The target is a type II toxin-antitoxin system HicA family toxin from a Phycisphaerales bacterium.

Target sequence: MPLPKGLRPRQVVRALQRAGWTVARQAGGHLILSKPGRRPIPVPQHKTIKTGLLRRIIVEAGLTVDEFNDLR

Starting antibody Fv, numbered sequentially along each chain: VH: QVQLVQSGAEVKKPGSSVKVSCKASGYNFTEGDINWVRQAPGQGLEWMGRINPKKGTTDYNGKFKGRVTITADKSTSTAYMELSSLRSEDTAVYYCARTEPILNFIMYWGQGTLVTVSS VL: DIVMTQTPLSLPVTPGEPASISCRSSKSLVDSDGDTLLYWYLQKPGQSPQLLIYQLSYRLSGVPDRFSGSGSGTDFTLKISRVEAEDVGVYYCAQNLEKPYTFGGGTKVEIK

Co-folded model of the target and the binder:
């Protein structure tokens, strides 16, 4: 499955929440999500998520693209 | 770290107005609403209204319609709530509170401002 | 306006015992995306409210796992599995599905 284009931040956060991530705090125009044992993931608060950033988020979340697409 | 710092306590007479300030730091002030919530002594929380600092649009609780004005100054990252025609029932702690703009819920609160309305 | 009704108004608890707080909304809080827009705040004595639970059941990071939120579209419960002294304060449920945003009347949790 190809990376989706034009995702809004809420769609990305929803997938991360379904993968066990929760909101921790806000910093520097980003919503910070956390999961025990992993580095926090910043999600930009007001822009469509570009594919390069989306790929990084998916990798940092420990997901495949297919797993991410099933969770969004 | 997100901070909302409010102006100090005020004592006002009935019929006058009060304007409470809320200075935001630690985030882009134009991203996310500033809400105003009050709490009368010994009572619960009551949402008064909000402003979108980017667009300047507002919504008010109809209970306060005509008496509450919420504004924002982007240059100072400061929101204001003005309540006019004060009554003794308006004695309360007034909070500003920031909405997280992705999930759209109130996440961060100011320290509160006590406004006392008495003769 | 959506009316939020909390019970009980006062909840004295022995430390280490469970606590359960009920909240009921006059209208379903499920939005068009299927998210339930129900939130739990704690106001500790002398402090501003702080968020504990967002969208029905998600704990904000740093909130102890002894807190859990659950419910349907109109009936909601906050459970504390073992109450600790730091948990005292007034708990409020809240909705942001529709403006005006509304809060429950509060539940005061105290150590007896």
């Amino acid at each position: 499955m190809p990376l989706p284009k034009g995702l809004r931040p809420r769609q990305v956060v929803r997938a991360l929440q379904r993968a066990g991530w929760t909101v921790a705090r806000q910093a520097g125009g980003h919503l910070i999500l956390s999961k025990p044992g992993r580095r926090p993931i910043p999600v930009p608060q007001h822009k469509t998520i570009k594919t390069g950033l989306l790929r990084r988020i998916i990798v940092e979340a420990g997901l495949t693209v297919d797993e991410f697409n099933d969770l969004r | 770290q997100v901070q909302l710092v409010q102006s100090g306590a005020e004592v006002k007479k009935p019929g006058s107005s009060v304007k409470v300030s809320c200075k935001a730091s630690g985030y882009n002030f134009t991203e996310g609403d500033i809400n105003w919530v009050r709490q009368a002594p010994g009572q619960g929380l009551e949402w008064m209204g909000r402003i979108n600092p980017k667009k300047g649009t507002t919504d008010y609780n109809g209970k306060f319609k005509g008496r509450v004005t919420i504004t924002a100054d982007k240059s100072t990252s400061t929101a204001y709530m003005e309540l006019s025609s004060l009554r003794s029932e308006d004695t309360a702690v007034y909070y500003c509170a920031r909405t997280e703009p992705i999930l759209n819920f109130i996440m961060y609160w100011g320290q509160g401002t006590l406004v006392t309305v008495s003769s | 306006d959506i009316v939020m009704t909390q019970t009980p108004l006062s909840l004295p608890v022995t430390p280490g015992e469970p606590a359960s707080i009920s909240c009921r909304s006059s209208k379903s809080l499920v939005d068009s995306d299927g998210d339930t827009l129900l939130y739990w705040y704690l106001q500790k004595p002398g402090q501003s409210p702080q968020l504990l639970i967002y969208q029905l059941s998600y704990r904000l990071s740093g909130v102890p796992d002894r807190f859990s939120g659950s419910g349907s579209g109109t009936d909601f419960t906050l459970k504390i599995s073992r109450v600790e002294a730091e948990d005292v304060g007034v708990y409020y449920c809240a909705q942001n599905l529709e403006k005006p945003y509304t809060f429950g009347g509060g539940t005061k949790v105290e150590i007896k």

All structures and effects described here come from computation, and none has been measured by experiment.

The first variant is VL D35→Q, in CDR-L1, where the aspartate forms salt bridges with R10 and R14 on a helix of the target. Against the starting design, our initial template, this variant is predicted to lose heavily on affinity. It cannot be placed on the target with confidence, so there are no new contacts to inspect. Glutamine can still form hydrogen bonds, but it is longer and uncharged, which suggests that these arginines need a carboxylate opposite them.

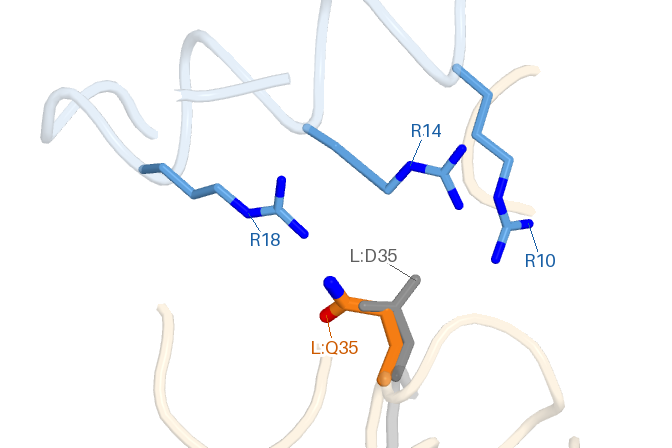
VL D35→Q beside target R10, R14 and R18, with the old side chain in gray, the new one in orange and the target's residues in blue. Here and below, any dashes link polar atoms that lie close in one sampled model; the text counts only contacts that most of the models share.

VL Y54→F alters a framework tyrosine that lies against target Q17 and V23, hydrogen bonding to Q17 and to the backbone of V23. The variant should bind the target far less tightly than the template, and it yields no reliable model of the complex. Since phenylalanine keeps the ring and lacks only the hydroxyl, the hydrogen bonds made by that group are probably essential here.

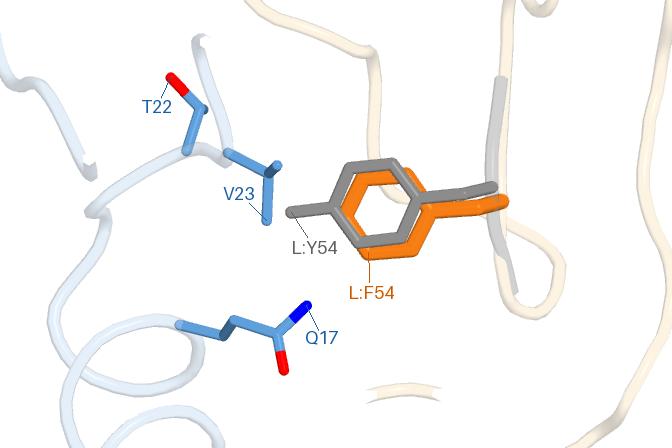
VL Y54→F with target Q17, T22 and V23.

VL K99→R exchanges a CDR-L3 lysine that has no lasting contact with the target. Assuming the binder acquires this substitution, the complex is expected to be about as stable as before. The arginine finds no partner either, and a swap that preserves charge away from the interface has little to change. The template keeps its lysine.

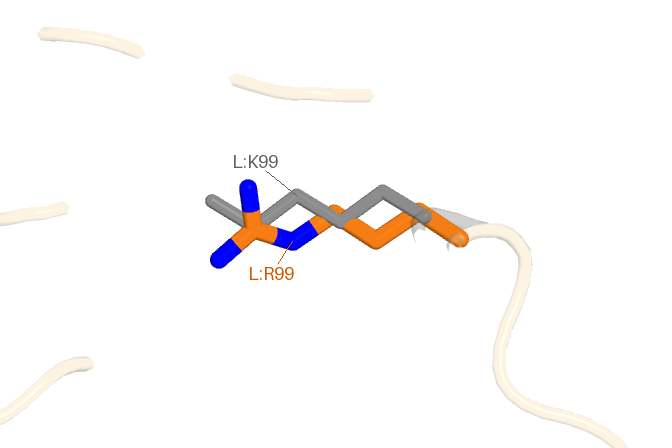
VL K99→R, with no target residue near enough to be drawn.

VH N52→D changes a CDR-H2 asparagine that likewise makes no persistent contact with the target. Per the model, it probably boosts affinity, and the variant becomes the template. The aspartate also stays clear of the target, so direct contacts do not explain the gain. One possibility is that added negative charge attracts this arginine-rich protein from a distance.

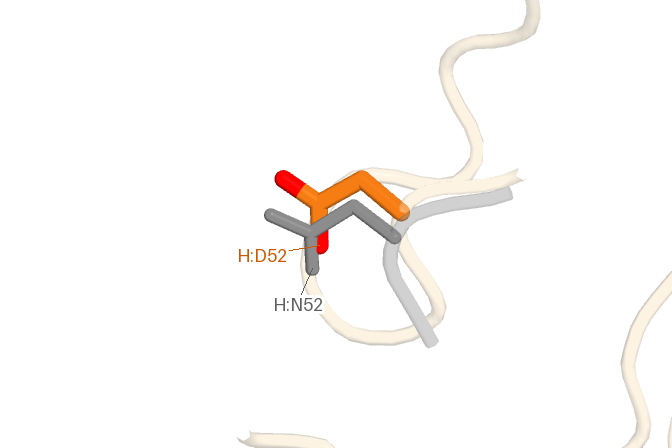
VH N52→D, with no target residue within drawing range.

The next variant is VL D33→N/Y58→H. In the template, VL D33 forms salt bridges with target R10 and R14, while VL Y58, in CDR-L2, rests against target Q17. This mutant should bind the target less avidly than the template, and it is set aside. The asparagine lies along R14 and keeps a backbone hydrogen bond to it, but the salt bridges are gone. The histidine only grazes Q17, and VL Y54 also loses its packing against that residue. Either the missing charge or the looser fit around Q17 could be responsible, and the paired substitutions do not let us separate them.

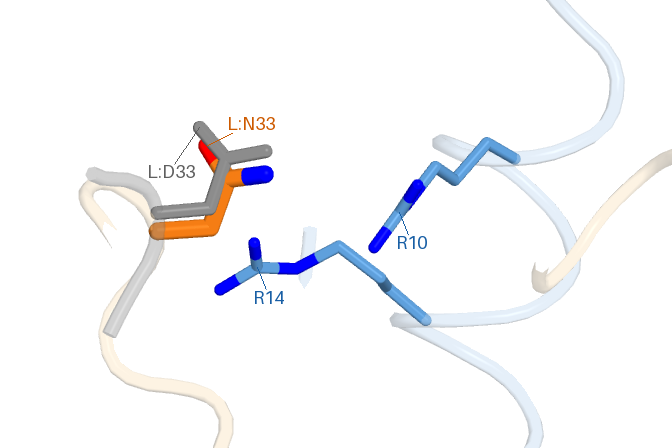
VL D33→N with target R10 and R14.

VH I102→F/VL Y54→F combines a CDR-H3 substitution with the removal of the hydroxyl that bonds to target Q17 and V23. VH I102 nestles among target P9, R10, V13, L31 and Q45. Against the template, the variant loses by a wide margin on predicted affinity, and no dependable binding pose emerges. A phenyl ring might crowd the site that isoleucine fills, but VL Y54→F was already very damaging alone, so we learn little about VH position 102.

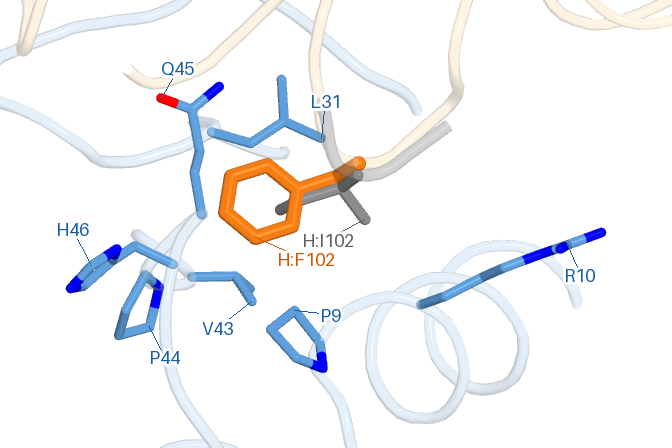
VH I102→F, laid onto the earlier design's pose, among target P9, R10, L31, V43, P44, Q45 and H46.

VL R59→K affects a CDR-L2 residue whose backbone hydrogen bonds to target T22. The variant should bind the target about as well as the template, which stays unchanged. Lysine makes the same bond and carries the same charge. A contact made through the main chain would be expected to survive such a conservative change of side chain.

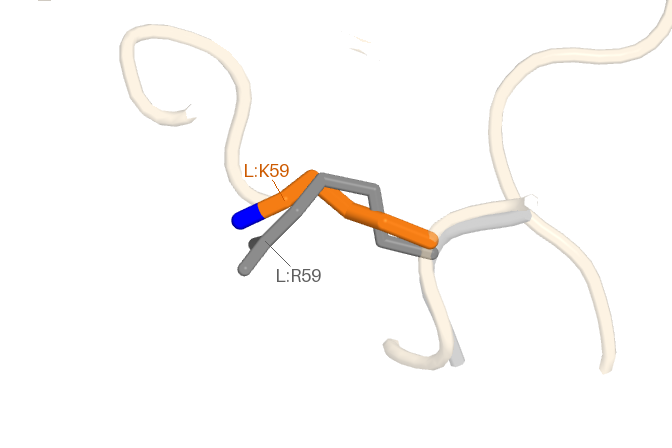
VL R59→K, shown without target residues because none is close enough.

VH E100→S shortens a CDR-H3 glutamate that leans on target L31 and hydrogen bonds to target Q45. If the binder takes on this substitution, the complex is predicted to be much less stable. The model no longer settles on a trustworthy pose. Glutamate offers a hydrocarbon stem for the leucine and a charged tip for the glutamine, and serine is probably too short to do both jobs. The loss of negative charge may add to the cost.

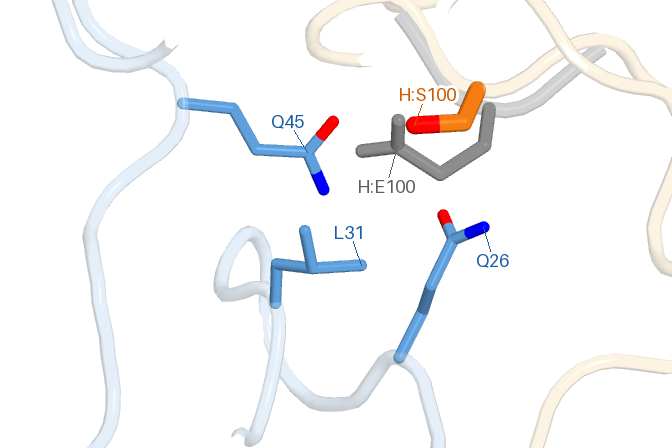
VH E100→S with target Q26, L31 and Q45.

VH Y108→L replaces a CDR-H3 tyrosine that lies against target Q26 and hydrogen bonds to its backbone. Per the model, this probably leaves affinity about where it was, and the tyrosine is retained. Leucine scarcely reaches Q26, but contacts appear elsewhere: VH R98 hydrogen bonds to target Q45, VH I102 meets target V43, and VH L103 meets target L31. A small adjustment of the loop may be compensating. Unlike VL Y54, this tyrosine seems replaceable, so a hydrogen bond in a model is not enough to show that a residue is needed.

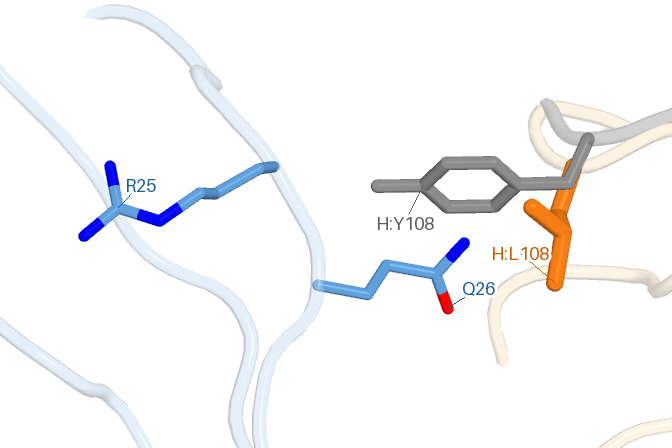
VH Y108→L with target R25 and Q26.

VH I102→T/VL Y58→T puts threonine in place of both the isoleucine seated among target P9, R10, V13, L31 and Q45 and the tyrosine that covers target Q17. The mutant should bind the target far less avidly than the template, and its position on the target is uncertain. Both side chains become smaller, and the isoleucine gives way to a polar group in largely nonpolar surroundings. Lost packing is a plausible cause, though neither substitution is tested alone.

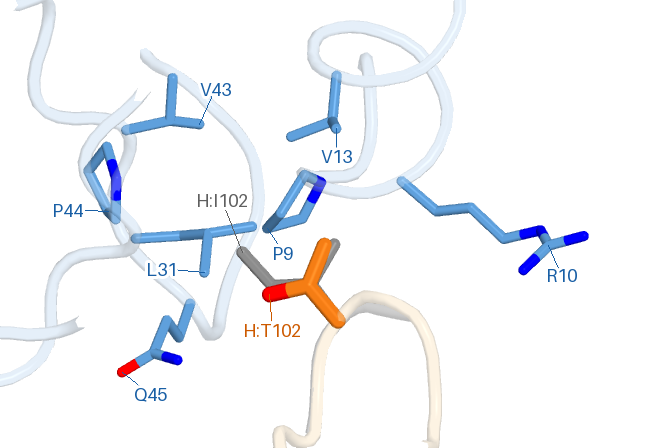
VH I102→T among target P9, R10, V13, L31, V43, P44 and Q45.

VH R98→T acts at the base of CDR-H3, where the arginine hydrogen bonds to target Q26. Against the template, this variant wins by a wide margin on predicted affinity and takes its place. Threonine has no stable contact with the target, while VL Q55 gains a hydrogen bond to target Q17 elsewhere in the interface. The arginine apparently cost more than its hydrogen bond returned. Its positive charge may have been unwelcome near a basic target, or its bulk may have kept the Fv from seating well.

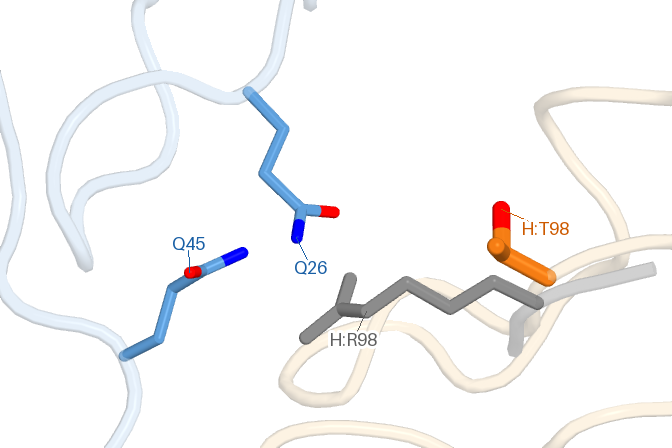
VH R98→T with target Q26 and Q45.

The following variant is VL D33→E/L56→G. In the current template, VL D33 holds target R14 through a salt bridge and a backbone hydrogen bond, and VL L56, in CDR-L2, makes no regular contact. The variant should bind the target roughly as well as the template, and neither substitution is kept. The glutamate lies against target R10 and forms salt bridges with both R10 and R14, but the backbone bond disappears. The glycine remains out of contact. This may be an even trade at VL position 33, although opposing effects of the two substitutions could give the same result.

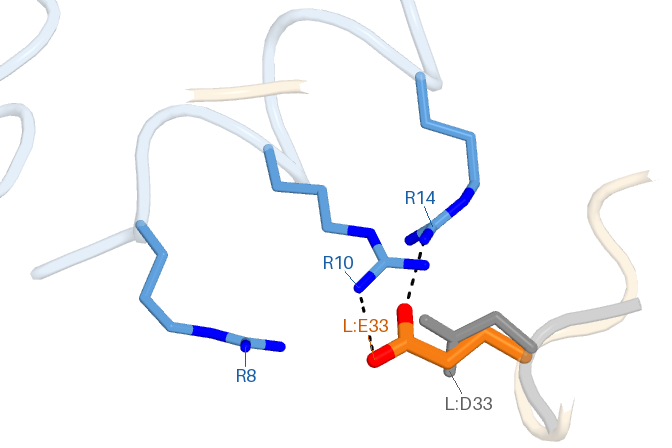
VL D33→E from the paired variant, with target R8, R10 and R14.

VH Y27→F/VL Y54→D changes a CDR-H1 tyrosine that only brushes target Q26, together with the framework tyrosine that engages target Q17 and V23. With these substitutions, the complex is expected to be far less stable, and no credible pose is found. VL Y54→D is the likelier cause, given the earlier sensitivity of that position, but the VH substitution cannot be cleared. Phenylalanine offered the ring without a polar tip, and aspartate offers a polar group without the ring or its reach. The site seems to need both.

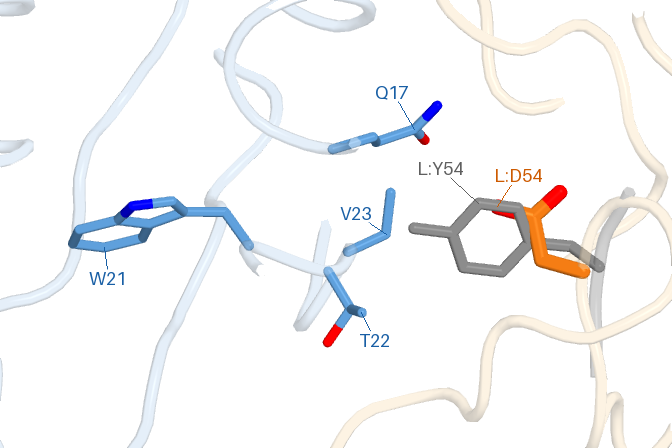
VL Y54→D, overlaid on the earlier design's pose, with target Q17, W21, T22 and V23.

VL D33→E is now made alone, again replacing the aspartate that binds target R14 by salt bridge and backbone hydrogen bond. Per the model, it probably does not alter affinity appreciably, so the template stands. The longer side chain forms salt bridges with target R8, R10 and R14 and lies against R10, though the backbone bond is again absent. Additional salt bridges need not add stability, perhaps because exposed, flexible charges give up water and mobility to form them. The similar result with and without VL L56→G also suggests that this leucine matters little.

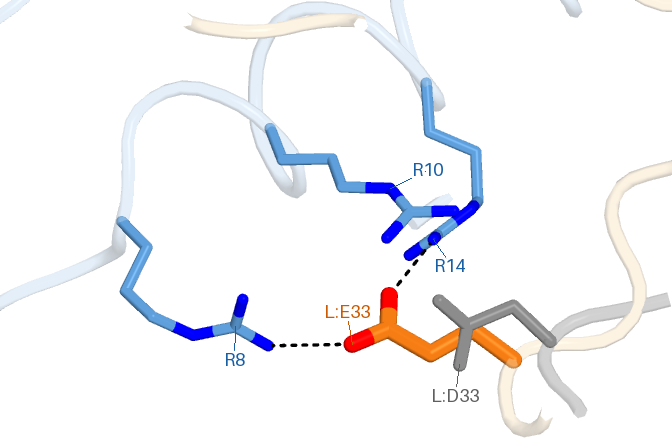
VL D33→E as a single substitution, with target R8, R10 and R14.

VH E100→T/VL R59→H revisits the glutamate that contacts target L31 and Q45 and the arginine whose backbone bonds to target T22. This mutant should bind the target much less avidly than the template, and it is dropped. Threonine still touches L31 but loses the hydrogen bond to Q45, whereas histidine preserves the backbone bond to T22. Together with the serine result, this points toward a need for glutamate's reach or charge at VH position 100, although the histidine may contribute too.

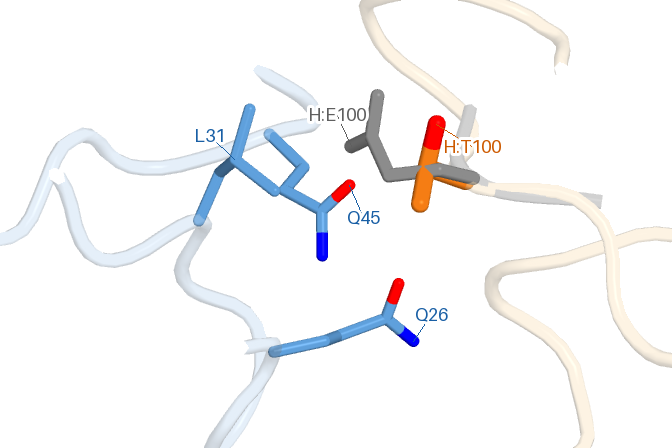
VH E100→T with target Q26, L31 and Q45.

VH T98→Q/VL D33→E replaces the threonine, which has no steady partner on the target, and the aspartate paired with target R14. Against the template, this variant wins on predicted affinity, and both substitutions are carried forward. The glutamine hydrogen bonds to target Q26, and VH E100 and VH M107 now close in on that residue as well. VL E33 forms salt bridges with target R10 and R14 and lies along R14. Because VL D33→E alone made little difference on the same template, the glutamine probably supplies the gain, though the two may cooperate. It restores the bond to Q26 that arginine once made, with less bulk and no positive charge.

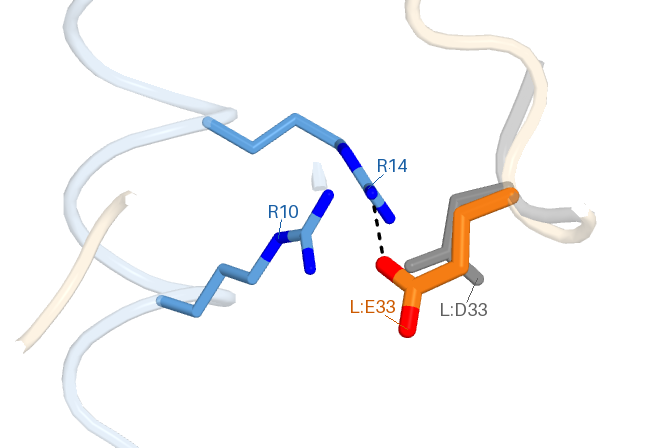
VL D33→E from the variant that also carries VH T98→Q, with target R10 and R14.

That variant is the best design overall. It differs from the start by VH N52→D/VH R98→Q/VL D33→E, has a confidently modelled interface, and is predicted to bind far more tightly.

Final sequence: VH: QVQLVQSGAEVKKPGSSVKVSCKASGYNFTEGDINWVRQAPGQGLEWMGRIDPKKGTTDYNGKFKGRVTITADKSTSTAYMELSSLRSEDTAVYYCAQTEPILNFIMYWGQGTLVTVSS VL: DIVMTQTPLSLPVTPGEPASISCRSSKSLVDSEGDTLLYWYLQKPGQSPQLLIYQLSYRLSGVPDRFSGSGSGTDFTLKISRVEAEDVGVYYCAQNLEKPYTFGGGTKVEIK

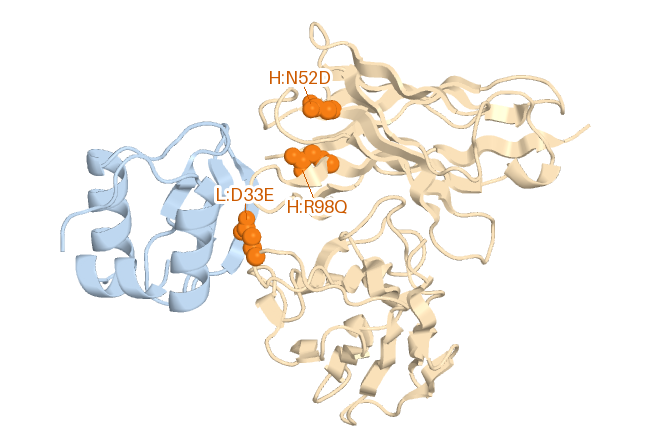
The whole final complex, with the target in pale blue, the binder in pale orange and the side chains that differ from the start as orange spheres.

For this target, the predictions favor a binder that presents acidic side chains to the helical arginines R10 and R14. VL D31, VL E33 and VL D35 do so in the final design. VL position 35 should keep its aspartate, while VL position 33 accepts either aspartate or glutamate. Target Q17 and V23 call for tyrosine at VL position 54, with both ring and hydroxyl intact. VL Y58 and the CDR-H3 residue VH I102, which fills the site around target P9, V13 and L31, are also worth keeping, although the evidence for each comes only from paired substitutions.

Elsewhere in CDR-H3, the predictions favor glutamate at VH position 100, spanning target L31 and Q45, and a neutral polar residue at VH position 98, where glutamine can reach target Q26. Aspartate at VH position 52 helps without touching the target. There is some latitude at VH position 108 and at VL positions 56 and 99, and VL position 59 tolerates lysine. The changes to avoid are neutralizing the acidic residues that face the target's arginines, stripping the hydroxyl from VL Y54, shortening VH E100 and returning arginine to VH position 98.